# Mutational analysis of a nanobody against a Clostridium EAL domain-containing protein

The target is an EAL domain-containing protein from Clostridium.

Target sequence: MGEVQLQQLLNKDNKVQLYTLDFPENILNLDRKNEFGISLMSLDEDVRNELEPNSPSYLERISCLKDVHDSGFKTFINLEINPKIKLESAALSKLLKIVSFVDKILIKKSSFDINDIIFNYYYDAIVDYCNKNYIKYSILD

Starting nanobody, numbered sequentially along its chain: QVQLQESGGGLVQPGGSLRLSCAASGSGSGIFRMGWYRQPPGKQREWVATILGGDVTQYADSVKGRFAISRDNAKNTVYLQMNDLKPEDTAVYYCNAFKFARRSWGQGTQVTVSS

Here is the predicted structure of the unmutated complex.
């Protein structure tokens, strides 16, 4: 299971997205030019159980990514803004703080079928945080 | 391999307080995720609290508002402050560390809440 998901992600510019906690034994032998990432929508486990049943908990994903970061790999977050999630300003700040070790945040716009005011609110807050913390960011369409 | 040593358990009356400590050693100082579990008499081990980094915490509903998890990264030590203790909090409390899909457990410390 873990081997298949890691290989499915290696086909683009040495970027790998972690979908499982079951690390292949050889992950630490990879060239350090490989970059690793996780997807997050919030830190709320009720949200994860509703929208991503059978997936690793958000804190487990972050913990695994931190281990990868501390092993010398570059890391990133796919931050998926879902209109069904009410992510309050304080909760967004908490999420951004705990993942501030990453090199880049990728903000997913195309999963977002509501007016641009809501998206721009979250986007502006994320961008401001990234600028203050020297974290690269971009929008994924 | 991470080694975990709990301390601070004991006998306490209902409404009392205890502070558990868990010292980590072995695989360096960089343990990002730590937590507490407990095993009540005759029951399965259950999750109590988790701390990620220095300040991101989560709690089981049964202990919210009464228990507080914290850590001192310089001492590689995690704490569980337990207030307003109830008889149902009686259990062996286990410290846990998670790194690279490996879980490490302490040997446990007994907490008994009895009048």
């Amino acid at each position: 299971m873990g081997e298949v998901q890691l290989q499915q992600l290696l086909n683009k510019d040495n970027k790998v997205q972690l979908y499982t906690l079951d690390f292949p034994e050889n992950i630490l032998n990879l060239d350090r030019k490989n970059e690793f990432g996780i997807s997050l929508m919030s830190l709320d486990e009720d949200v994860r159980n509703e929208l991503e049943p059978n997936s690793p908990s958000y804190l487990e994903r972050i913990s695994c990514l931190k281990d990868v970061h501390d092993s010398g790999f570059k890391t990133f977050i796919n931050l998926e803004i879902n209109p069904k999630i009410k992510l309050e300003s304080a909760a967004l700040s908490k999420l951004l703080k705990i993942v501030s070790f990453v090199d880049k945040i990728l903000i997913k716009k195309s999963s977002f079928d509501i007016n641009d005011i809501i998206f721009n609110y979250y986007y502006d807050a994320i961008v401001d945080y990234c600028n203050k913390n020297y974290i690269k960011y971009s929008i994924l369409d | 391999q991470v080694q975990l040593q709990e301390s601070g358990g004991g006998l306490v009356q209902p409404g009392g307080s205890l502070r558990l400590s868990c010292a980590a050693s072995g695989s360096g100082s960089g343990i990002f995720r730590m937590g507490w579990y407990r095993q009540p008499p005759g029951k399965q081990r259950e999750w109590v609290a988790t701390i990620l980094g220095g300040d991101v915490t989560q709690y089981a509903d049964s202990v919210k508002g009464r228990f507080a998890i914290s850590r001192d990264n310089a001492k590689n030590t995690v704490y569980l402050q337990m207030n307003d203790l109830k008889p149902e909090d009686t259990a062996v409390y286990y410290c846990n560390a998670f790194k690279f899909a490996r879980r490490s457990w302490g040997q446990g410390t007994q907490v008994t809440v009895s009048s």

Every structure and binding outcome described here is a computational prediction rather than a measurement.

## T50→Y and F100→H

The first variant combines T50→Y in CDR2 with F100→H in CDR3 and is predicted to bind worse than the starting design, which remains the reference. Originally, the binder's T50 only grazes target L59, whereas its F100 lies against target F23, L28 and D67 and forms a backbone hydrogen bond to D67. The variant cannot be placed reliably on the target. A more polar histidine may suit this largely hydrophobic patch poorly, although the bulky tyrosine could also be responsible.

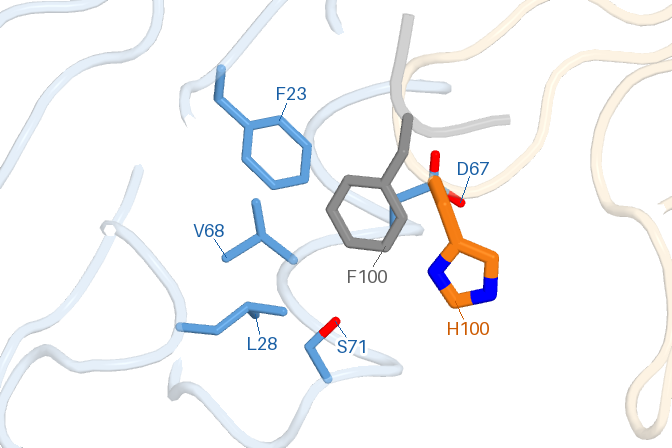
F100→H beside target F23, L28 and D67, with the old side chain in gray, the new one in orange and target residues in blue. Throughout, dashed lines are the polar contacts of just the one model drawn; only those that persist from model to model count as bonds in the text.

## F32→A and G53→L

With F32→A in CDR1 and G53→L in CDR2, the design ranks lower, and neither mutation is kept. In the reference, the F32 ring rests on target I62, S63, K66 and I98, while G53 just reaches the same isoleucine. No dependable binding mode emerges for the variant. Alanine would give up most of the ring's surface, and leucine may crowd a loop that needs a small, flexible residue.

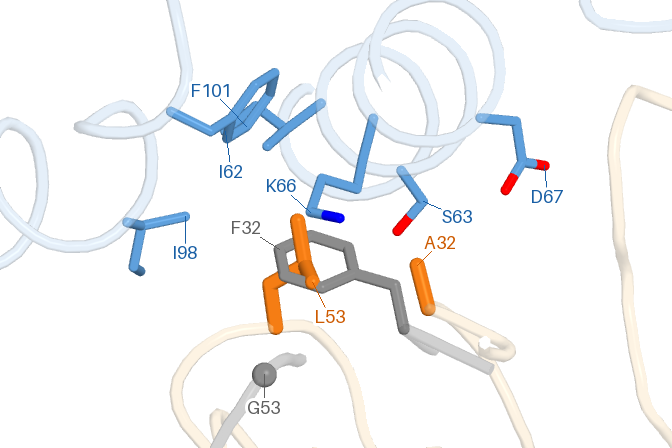
F32→A and G53→L near target I62, S63, K66 and I98.

## V56→F

The single CDR2 mutation V56→F is predicted to boost binding. Valine contacts target K94 and I98; phenylalanine keeps both and extends to target L43 and L59. Elsewhere, binder F98 gains a contact with target C64, but binder L52 leaves target I62, and binder R33 and R103 lose their salt bridges to target E60. Fuller coverage of the hydrophobic surface by the larger ring apparently outweighs these losses. This variant becomes the reference.

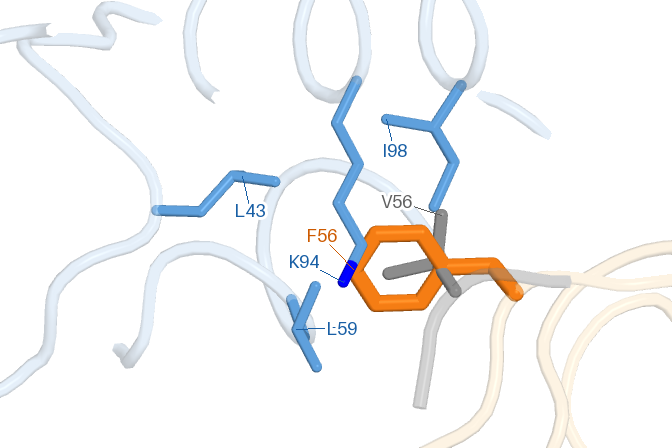
V56→F among target L43, L59, K94 and I98.

## F32→Y and F98→W

The modelled interface improves when F32→Y is paired with F98→W in CDR3, and both are carried forward. Tyrosine retains target S63 and K66 but loses I62. Binder F98 had rested against target E60, S63 and C64, whereas tryptophan only brushes target M1 and D67. These sparser contacts do not explain the gain, and neither mutation can be credited alone.

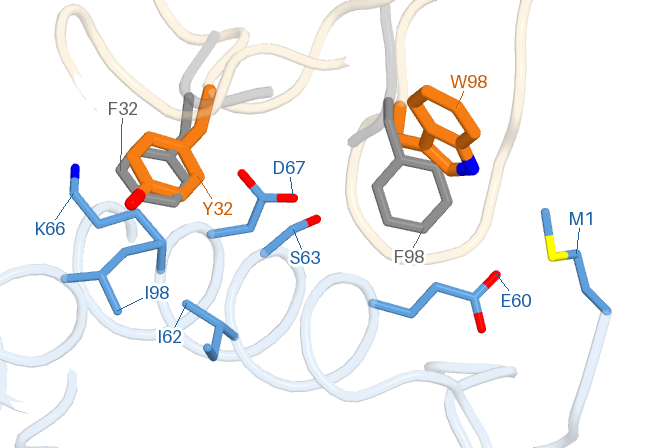
F32→Y and F98→W with target M1, E60, S63, K66 and D67.

## W98→F and F100→N

A variant carrying W98→F and F100→N ranks far lower, leaving the reference unchanged. Before mutation, binder W98 makes only marginal contact, but F100 sits against target F23, I27, D67 and V68 and keeps its backbone hydrogen bond. Afterwards, the arrangement of the complex is uncertain. Replacing this well-packed ring with a small polar amide seems the likelier cause.

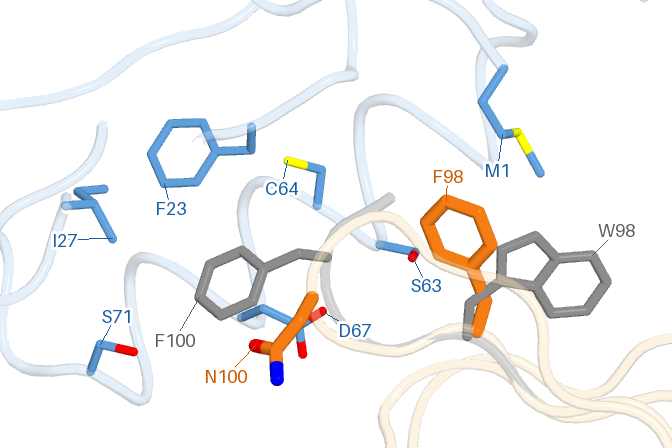
W98→F and F100→N, laid onto the earlier design's pose, near target F23, I27, C64 and D67.

## F56→L and F100→Y

Together, F56→L and F100→Y are predicted to diminish binding sharply, so both are discarded. The variant has no reliable placement from which to read new contacts. Leucine may fail to span target L43, L59, K94 and I98 as the binder's F56 does, while tyrosine would bring a hydroxyl group toward the nonpolar target residues F23, I27 and V68. Either change could be costly.

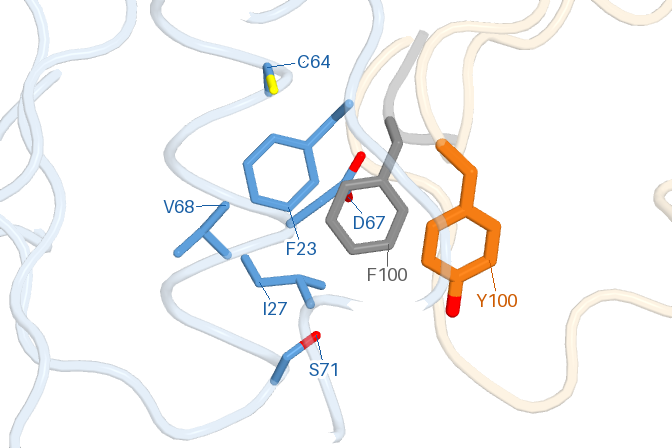
F100→Y, superimposed on the earlier design's pose, with target F23, I27, D67 and V68.

## Y32→G and F100→D

Introducing Y32→G with F100→D gives a variant that is predicted to bind much worse, and the reference stands. No convincing complex is obtained. Glycine removes the side chain that lay on target S63 and K66. Aspartate would put a negative charge beside target D67 and its hydrophobic neighbours, where both repulsion and loss of hydration are plausible penalties.

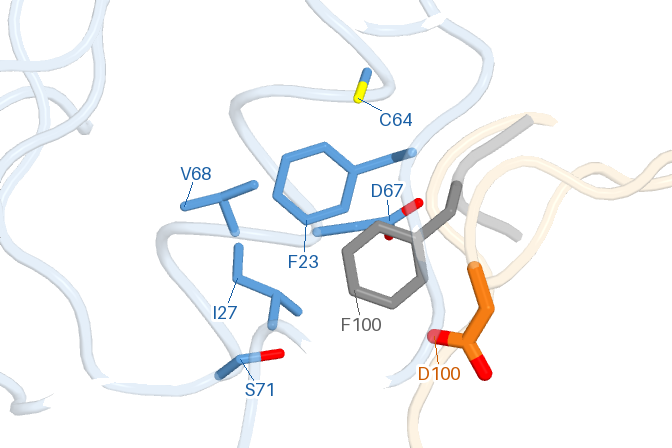
F100→D, overlaid on the earlier design's pose, beside target F23, I27, D67 and V68.

## L52→Y and R102→Q

On introducing L52→Y in CDR2 and R102→Q in CDR3, the modelled interface deteriorates. Leucine contacts target L59 and I98, whereas tyrosine keeps L59 but exchanges I98 for the polar S63. Arginine forms a salt bridge with target E25, which neutral glutamine hardly reaches. The decline could reflect poorer hydrophobic packing, the missing charge pair or both, and neither mutation is retained.

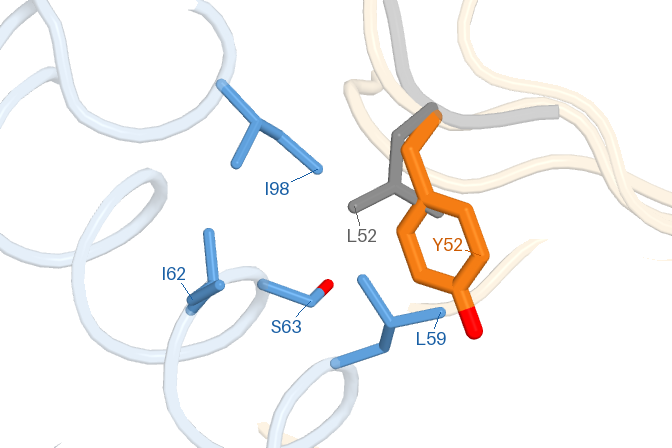
L52→Y with target L59, I62, S63 and I98.

## Y32→F and R33→M

The CDR1 pair Y32→F and R33→M ranks higher and defines the new reference. The restored phenylalanine touches target S63 and K66, as tyrosine did. Methionine preserves arginine's contacts with target E60 and S63 and adds L59. Because the arginine had already lost its salt bridge, a flexible nonpolar chain may fit better here, although its effect is not isolated.

Contacts also shift in CDR3. Binder W98 now meets target L21 and E60, binder K99 meets target D67, and binder F100 loses target V68.

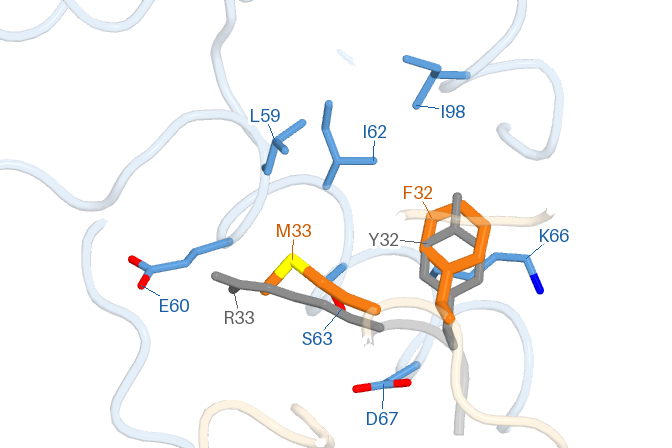
Y32→F and R33→M alongside target L59, E60, S63 and K66.

## F32→Y and R102→L

Combining F32→Y with R102→L leaves predicted binding essentially unchanged, so the reference is kept. Where phenylalanine contacts target S63 and K66, tyrosine lies against target I62, K66 and F101 and hydrogen-bonds to the backbone of target I98. Binder R102 only skims target F23, and its replacement makes no persistent contact. Binder F100 regains target V68. In this combination, an added hydrogen bond and extra packing bring no evident advantage.

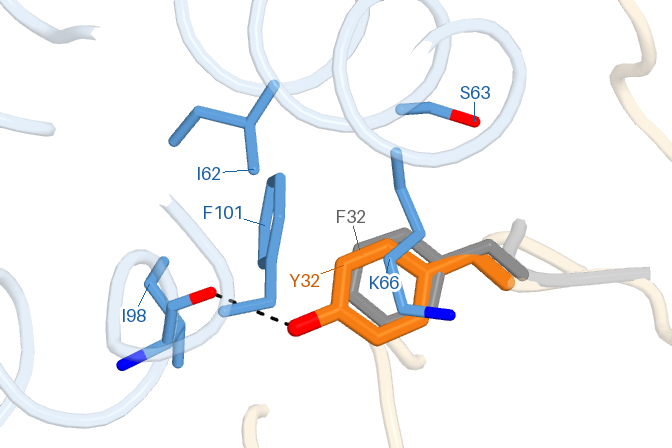
F32→Y near target I62, K66, I98 and F101.

## F32→L and F100→S

The variant with F32→L and F100→S is predicted to bind far worse and is set aside. Its position on the target is unresolved. Serine is probably too short and polar to replace the ring's contacts with target F23, L28 and D67, even though its backbone could in principle still form the hydrogen bond. Exchanging the flat ring over target S63 and K66 for a branched leucine may contribute.

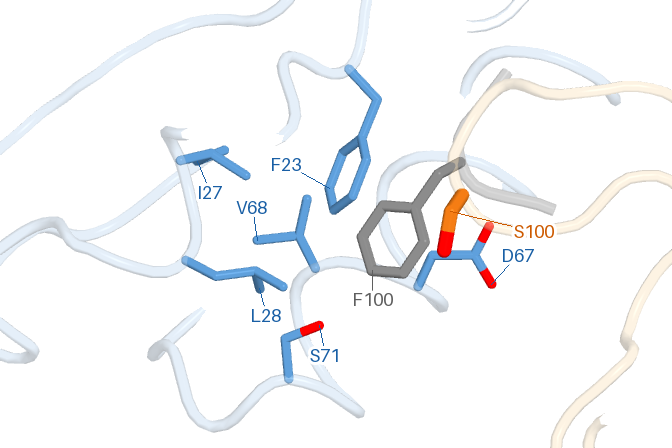
F100→S with target F23, L28, D67 and V68.

## L52→K

On its own, L52→K is predicted to diminish binding greatly. The binder's leucine nestles among target L59, I62 and I98, all aliphatic, and with lysine no well-defined complex is found. Burying a charge among these side chains is the probable penalty. As this is the only mutation, the loss can be assigned to position 52, which remains leucine.

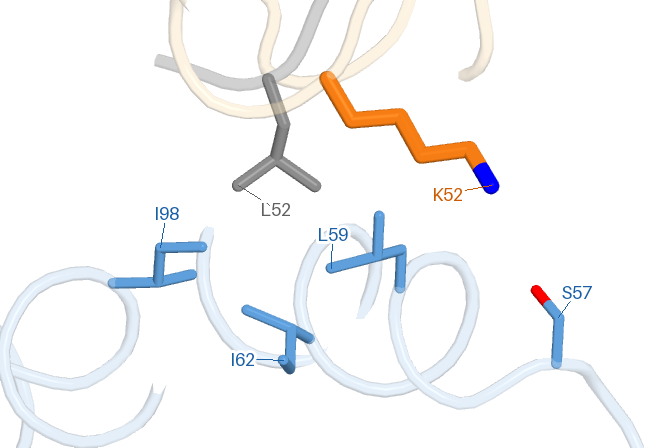
L52→K among target S57, L59, I62 and I98.

## F100→Y and R102→P

With F100→Y and R102→P, the modelled interface deteriorates markedly, and the reference is unaltered. Tyrosine preserves the contacts with target F23 and D67, including the backbone hydrogen bond, but loses L28. Proline trades arginine's glancing contact with target F23 for one with D22. Binder K99 and A101 also disengage from target D67 and L21, respectively. These wider losses suggest a disturbed CDR3, whether from proline's restricted backbone, the added hydroxyl or both.

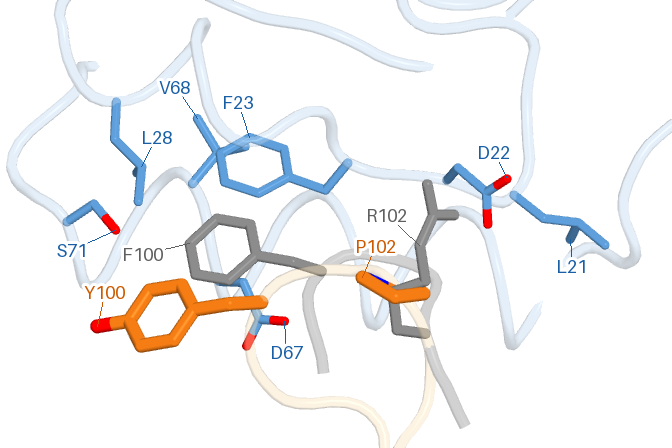
F100→Y and R102→P beside target L21, D22, F23, L28 and D67.

## W98→F and A101→G

A design bearing W98→F and A101→G is predicted to bind better and takes over as the reference. Phenylalanine keeps tryptophan's contacts with target L21, E60 and C64 and adds S63. Alanine had rested on target L21 and F23, whereas glycine only lightly touches these and C64. Binder K99 loses target D67. The smaller residues may let CDR3 settle more comfortably, but their contributions cannot be separated. The result also supports the inference that F100→N caused the earlier decline involving W98→F.

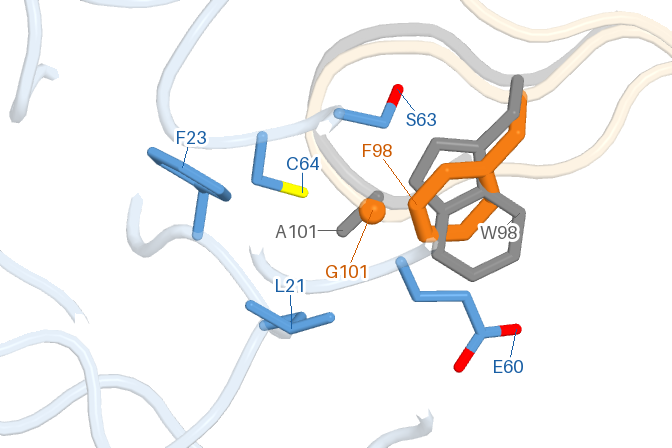
W98→F and A101→G with target L21, F23, E60, S63 and C64.

## M33→K and Q58→T

The variant combining M33→K in CDR1 with Q58→T in CDR2 ranks about level with the reference and is not adopted. Lysine keeps methionine's contacts with target L59 and S63 but loses E60, despite their opposite charges. Glutamine hydrogen-bonds to the backbone of target L43 and lies against target L59; the shorter threonine loses the bond and scarcely reaches L59. The contacts do not explain why these losses are tolerated.

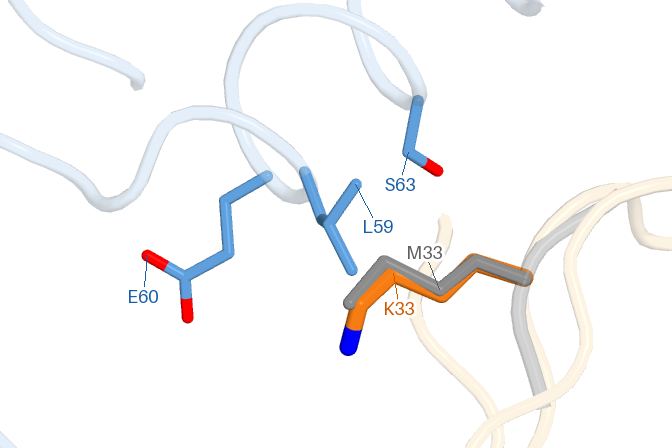
M33→K near target L59, E60 and S63.

## The final design and what the predictions favor

The best design overall carries R33→M, V56→F and A101→G, with binder positions 32 and 98 back at phenylalanine. It ranks far higher than the starting nanobody, and its interface is predicted with confidence.

Final sequence: QVQLQESGGGLVQPGGSLRLSCAASGSGSGIFMMGWYRQPPGKQREWVATILGGDFTQYADSVKGRFAISRDNAKNTVYLQMNDLKPEDTAVYYCNAFKFGRRSWGQGTQVTVSS

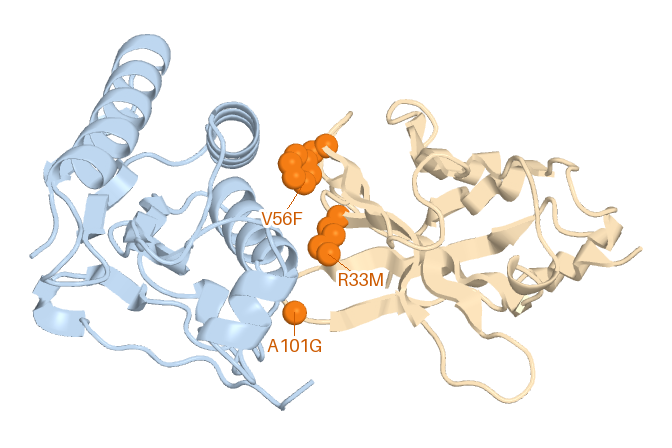
The whole final complex, with the target in pale blue, the binder in pale orange and side chains that differ from the start as orange spheres.

The predictions favor a binder that covers the target's hydrophobic patches with well-fitted nonpolar side chains. The clearest evidence comes from single mutations in CDR2: position 52 favors leucine over lysine against target L59, I62 and I98, and position 56 favors phenylalanine over valine, extending to target L43 and L59. In CDR3, the favored F100 lies against target F23, D67 and V68, with a backbone hydrogen bond to D67. Every variant replacing it ranks lower, even with tyrosine, although each carries a second mutation.

Around this core, paired mutations support an aromatic ring at binder position 32, against target K66, and phenylalanine at binder position 98 together with glycine at 101. Binder M33 and Q58 contribute contacts but appear more tolerant of change. Salt bridges from binder D55 to target K97 and from binder R103 to target E60 complete the modelled interface, though neither binder residue is tested by mutation.

The predictions disfavor a charge at binder position 52 and smaller or more polar residues at 100. More tentatively, they argue against removing the rings at 32 and 56, adding bulk at 50, 52 or 53, and placing proline at 102.